Scientist: The target is a helix-turn-helix transcriptional regulator from Streptomyces, possibly just one domain: MRTRPSPPPGLIYIGDTASGPGIASRLGITPGTVRKWRMKGRGPQTFKVGGRVVAREHAVAEYIAAQERA

The starting binder is a nanobody, numbered sequentially along its chain: EVQLVESGGGLVQAGGSLRLSCAASGSTSDVNVMRWYRQAPGKQRELVASIYRNGMTEYVDSVKGRFTISRDNAENTLYLQMNSLKPEDTAVYYCWDNRGSDTLRFYWGQGTQVTVSS

Where does it sit?

Colleague: The structures and binding effects here are all computed, not measured. The nanobody's CDR2 lies against the target's D16, G20, P21, S25 and R26, and CDR1 meets G28. CDR3 reaches the target's L27, W37 and R42, along with Q67 and E68 on the last helix.

Scientist: Each round builds on the current lead, initially this design. Does M56->E with N98->T help or hurt?

Colleague: It hurts badly in the prediction, and both are dropped. M56 in CDR2 rests against the target's D16, G20 and P21, while N98 in CDR3 hydrogen-bonds to the backbone of the target's L27. The variant has no reliable placement. Glutamate may be repelled by D16, but either mutation could be responsible.

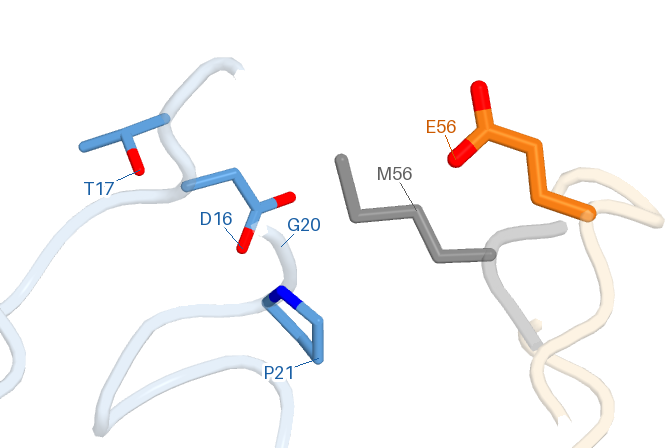
M56->E near the target's D16, T17, G20 and P21, with the old side chain gray, the new one orange and target residues blue. Here and below, any dashes link polar atoms that lie close in one sampled model; some don't hold up in repeat predictions, and the text doesn't count them.

Scientist: Rate F106->N: helps, hurts, or neutral?

Colleague: Hurts, by a large predicted margin. The ring of F106 in CDR3 lies along the target's Q67 and E68, and with asparagine no convincing complex forms. Those polar residues have hydrocarbon stems, which a broad ring probably covers better than a small amide can.

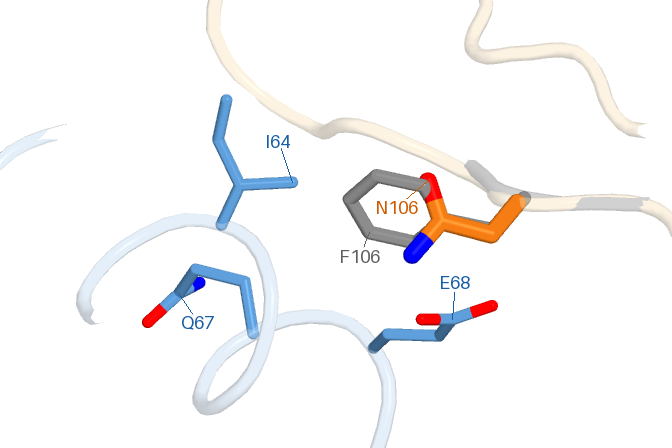
F106->N laid onto the earlier design's pose, beside the target's I64, Q67 and E68.

Scientist: Can I order N98->I without worrying about losing binding?

Colleague: Yes, predicted binding improves, making this the current lead. The hydrogen bond to the target's L27 backbone gives way to contact with its I64, suggesting that nonpolar packing is worth more here. Elsewhere, the binder's V31 gains the target's G28 and I29, and L104 gains Y63, while N32 loses its hold on G28.

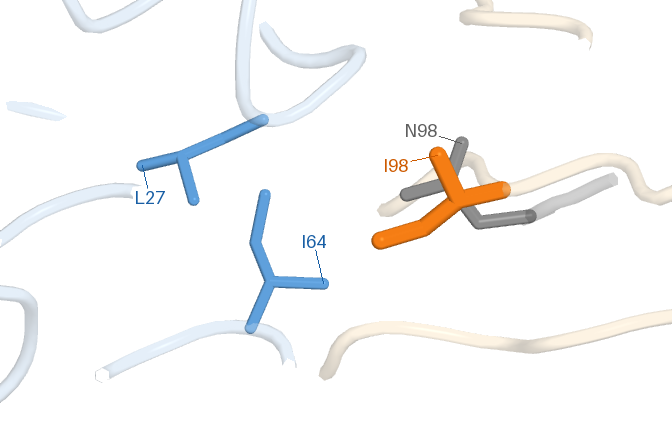
N98->I beside the target's L27 and I64.

Scientist: Does the Y52->N variant represent an improvement in binding?

Colleague: No, a severe predicted regression. Y52 in CDR2 spans the target's P21, S25 and R26, and without it the model cannot settle on a pose. Aromatic rings sit well against proline and arginine, and asparagine is probably too small to bridge them.

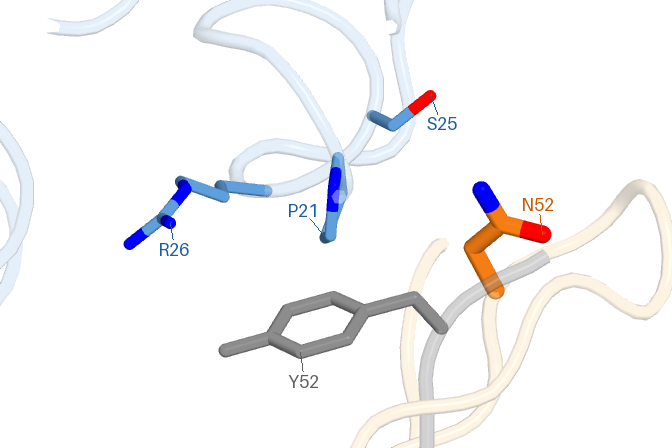
Y52->N with the target's P21, S25 and R26.

Scientist: Does N32->Q with M56->A help or hurt?

Colleague: It is expected to hurt greatly. In the current lead, N32 in CDR1 only grazes the target's G28, while M56 covers G20 and P21. The variant's placement is uncertain. Alanine would give up most of that cover, though the glutamine may also contribute.

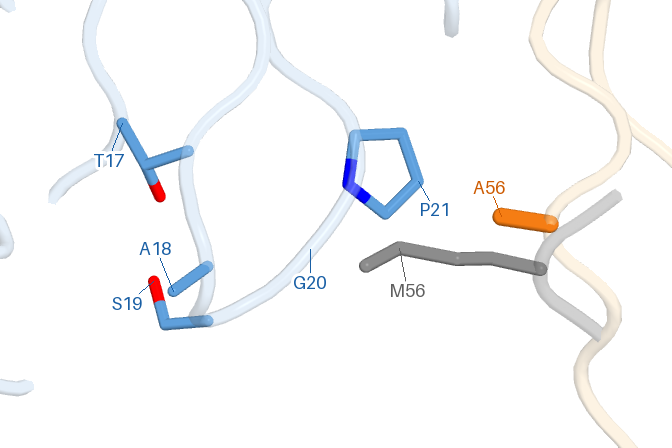
M56->A beside the target's stretch from T17 to P21.

Scientist: How would you rate S101->G with F106->I?

Colleague: It hurts predicted binding, so neither stays. Position 101 in CDR3 keeps its backbone hydrogen bond to the target's W37. F106 now touches the target's I64, Q67 and E68, but isoleucine misses I64, and the binder's V31 loses G28 and I29. Shorter reach is a plausible cause, as is extra flexibility from glycine.

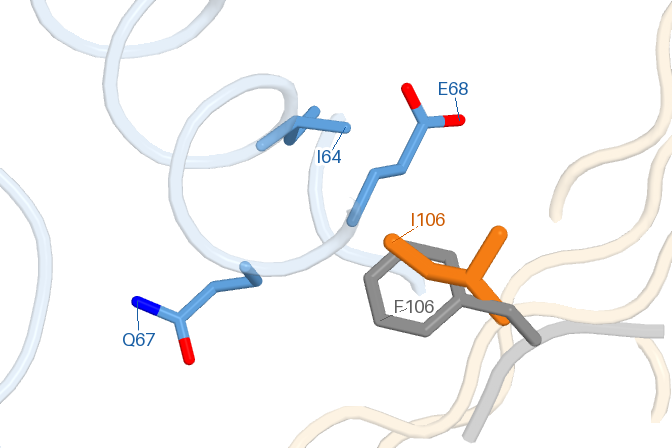
F106->I against the target's I64, Q67 and E68.

Scientist: Can I order V33->A with I98->N and keep binding?

Colleague: No, predicted binding drops sharply. V33 in CDR1 sits against the target's R26 and I98 against its I64, and the variant finds no dependable pose. The starting design does dock with N98, which casts suspicion on the alanine, without isolating it.

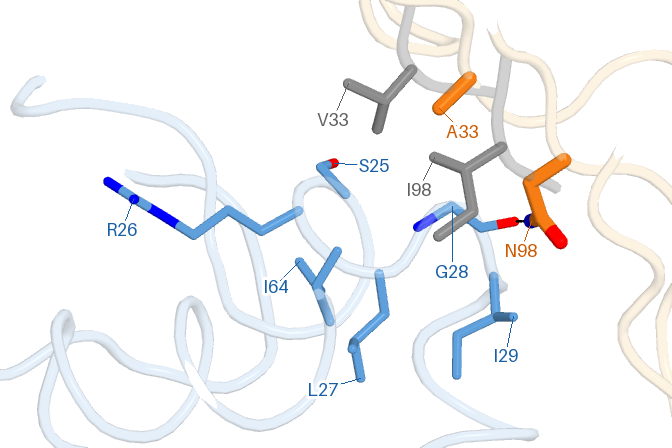
I98->N and V33->A near the target's S25 to I29 and I64.

Scientist: Is V31->I with R53->S an improvement?

Colleague: Yes, a predicted improvement, and the current lead takes both. The larger I31 in CDR1 keeps the target's G28 and I29 and adds T30. R53 in CDR2 has no stable partner, whereas S53 hydrogen-bonds to the backbone of the target's S25. The binder's N54 also settles against D16 and S25, although its E58 loses a salt bridge to R26. Either mutation could supply the gain.

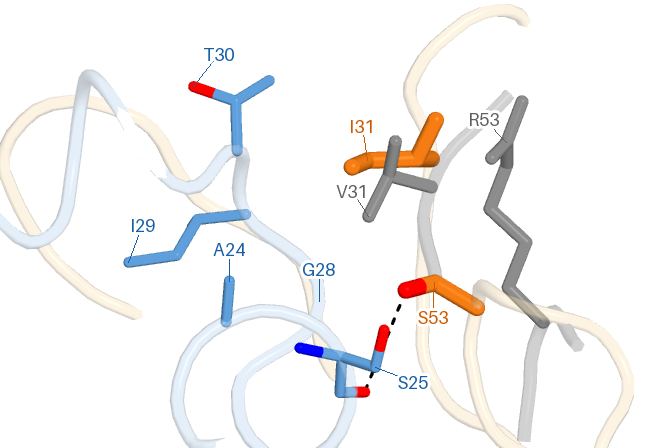
V31->I and R53->S with the target's A24, S25, G28, I29 and T30.

Scientist: Does W96->Y with R99->F, both in CDR3, help or hurt?

Colleague: Neither, as modelled, so the current lead stands. W96 touches the target's I64 and hydrogen-bonds to its E68, while tyrosine only brushes them. Position 99 stays marginal as either residue. The binder's G100 gains a backbone hydrogen bond with the target's G28, and E58 regains its salt bridge, perhaps offsetting the losses.

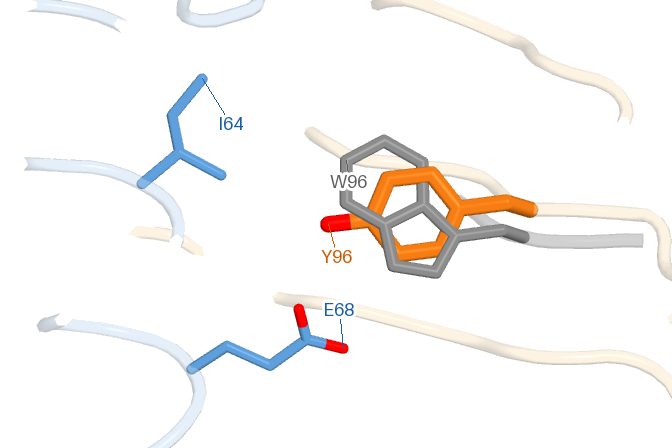
W96->Y near the target's I64 and E68.

Scientist: What rating does G100->D get?

Colleague: It hurts in the prediction and is set aside. G100 in CDR3 skims the target's G28 and I29. Aspartate makes firmer contact with I29, but puts a charge against a nonpolar side chain, and the binder's S101 loses its hydrogen bond to the target's W37. The loop may need glycine's backbone freedom.

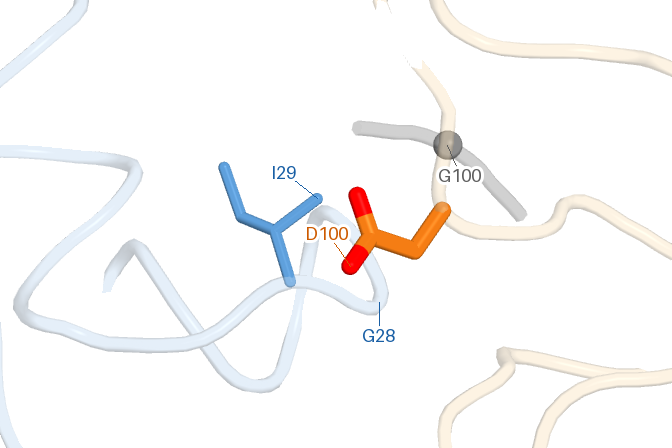
G100->D beside the target's G28 and I29.

Scientist: Can I safely order V33->A with S53->Y?

Colleague: No, binding is expected to fall steeply. The current lead has V33 against the target's R26 and S53 bonded to its S25 backbone, while the variant cannot be placed with confidence. V33->A is again part of a collapse, though again it has company.

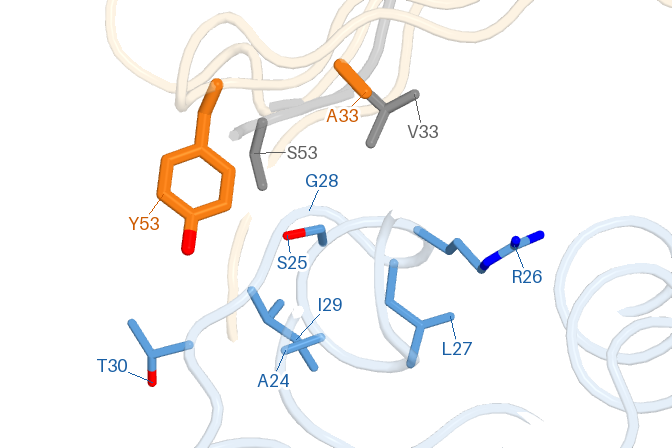
S53->Y and V33->A along the target's A24 to T30.

Scientist: Does S53->Y with I98->L represent an improvement?

Colleague: Yes, the prediction improves, and this becomes the current lead. Y53 gives up serine's hydrogen bonds without finding a lasting partner, and leucine touches the target's L27 and I64 just as isoleucine does by now, so those contacts don't explain the gain. Elsewhere, the binder's G100 bonds to the target's G28 backbone and framework W108 touches E68. Since tyrosine is tolerated here, V33->A looks the likelier problem in the previous round.

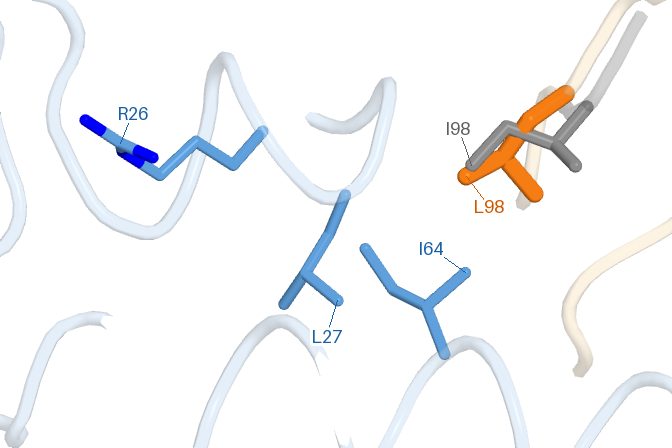
I98->L with the target's R26, L27 and I64.

Scientist: Does L98->V with F106->W help or hurt?

Colleague: It hurts predicted binding heavily. Valine loses the target's I64 and hardly reaches L27. Tryptophan keeps Q67 and E68 but also misses I64, and the binder's G100 loses its bond to G28. Uncovering I64 from both sides may be the cost, but the blame can't be divided.

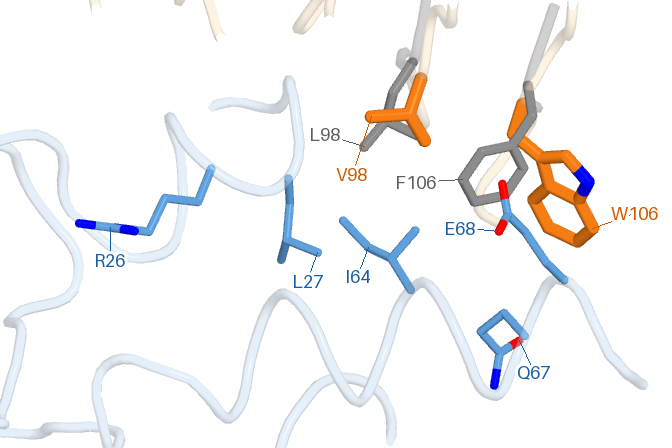
F106->W and L98->V near the target's R26, L27, I64, Q67 and E68.

Scientist: Rate L98->D: helps, hurts, or neutral?

Colleague: Hurts, with a large predicted loss. Leucine nestles against the target's L27 and I64, whereas aspartate leaves no credible pose. Burying a charge between nonpolar side chains probably costs too much.

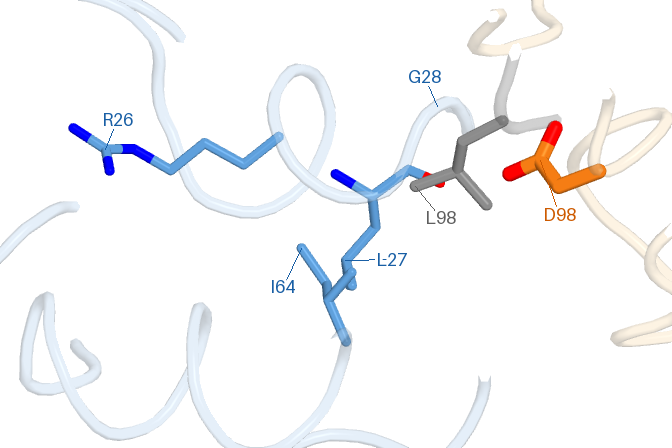
L98->D among the target's R26, L27, G28 and I64.

Scientist: Can I order M34->L with N54->R without losing binding?

Colleague: Yes, modelled binding improves, and both join the current lead. Position 34 in CDR1 has no consistent target contact either way. In CDR2, N54's hydrogen bond to the target's D16 becomes a salt bridge with R54. The binder's Y53 also bonds to the target's I29 backbone, and M56 touches D16. Charge pairing is the visible explanation, though L34 could help indirectly.

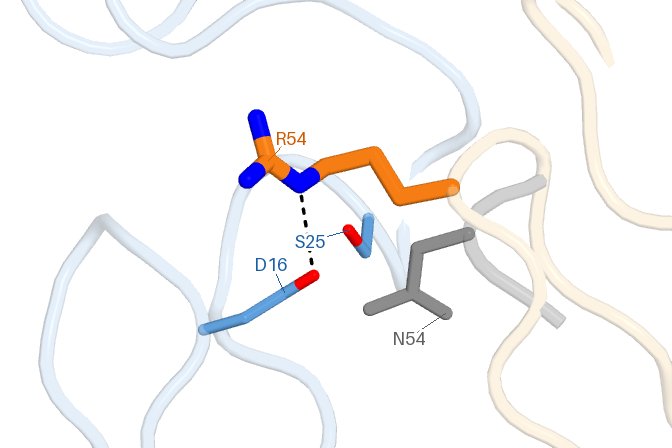
N54->R with the target's D16 and S25.

Scientist: Is M56->R an improvement in binding?

Colleague: No, a major predicted regression. Methionine lies across the target's D16, G20 and P21, and arginine yields no trustworthy pose despite the nearby acid. This spot seems to want an uncharged side chain that fits against glycine and proline, consistent with the glutamate and alanine variants.

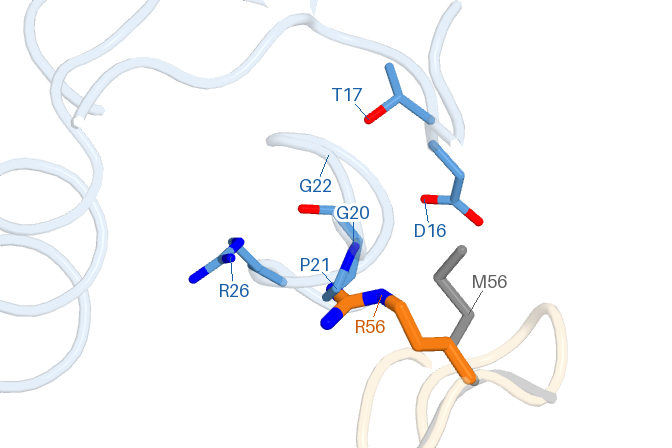
M56->R laid onto the earlier design's pose, near the target's D16, T17, G20, P21, G22 and R26.

Scientist: Which design comes out best?

Colleague: The one from the M34->L and N54->R round, which also carries V31->I, R53->Y and N98->L relative to the start. It is predicted to bind far better than the starting design, with a confidently modelled interface: EVQLVESGGGLVQAGGSLRLSCAASGSTSDINVLRWYRQAPGKQRELVASIYYRGMTEYVDSVKGRFTISRDNAENTLYLQMNSLKPEDTAVYYCWDLRGSDTLRFYWGQGTQVTVSS

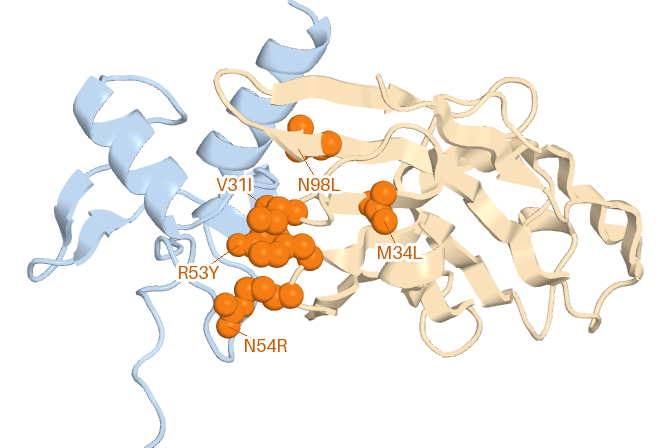
The final complex, with the target pale blue, the binder pale orange and side chains that differ from the start as orange spheres.

Scientist: So what does this target want from a binder?

Colleague: The predictions favor nonpolar cover of two patches. Around the target's P21 and R26, that means an aromatic Y52, a flexible, uncharged M56 and probably V33. Around its L27, I64, Q67 and E68, it means leucine or isoleucine at binder position 98 and phenylalanine at 106.

At the edges, the best design pairs R54 with the target's D16, sets I31 and Y53 against its I29, and lays L104 on its W37. The backbone of binder residues 100 to 102 hydrogen-bonds to the target's G28, W37 and R42, with glycine preferred to aspartate at 100.

The predictions argue against small polar replacements at 52 and 106, and against charge at 56 or 98. Shortening 33, 56 or 98 to alanine or valine also looks risky, though that evidence comes only from paired mutations.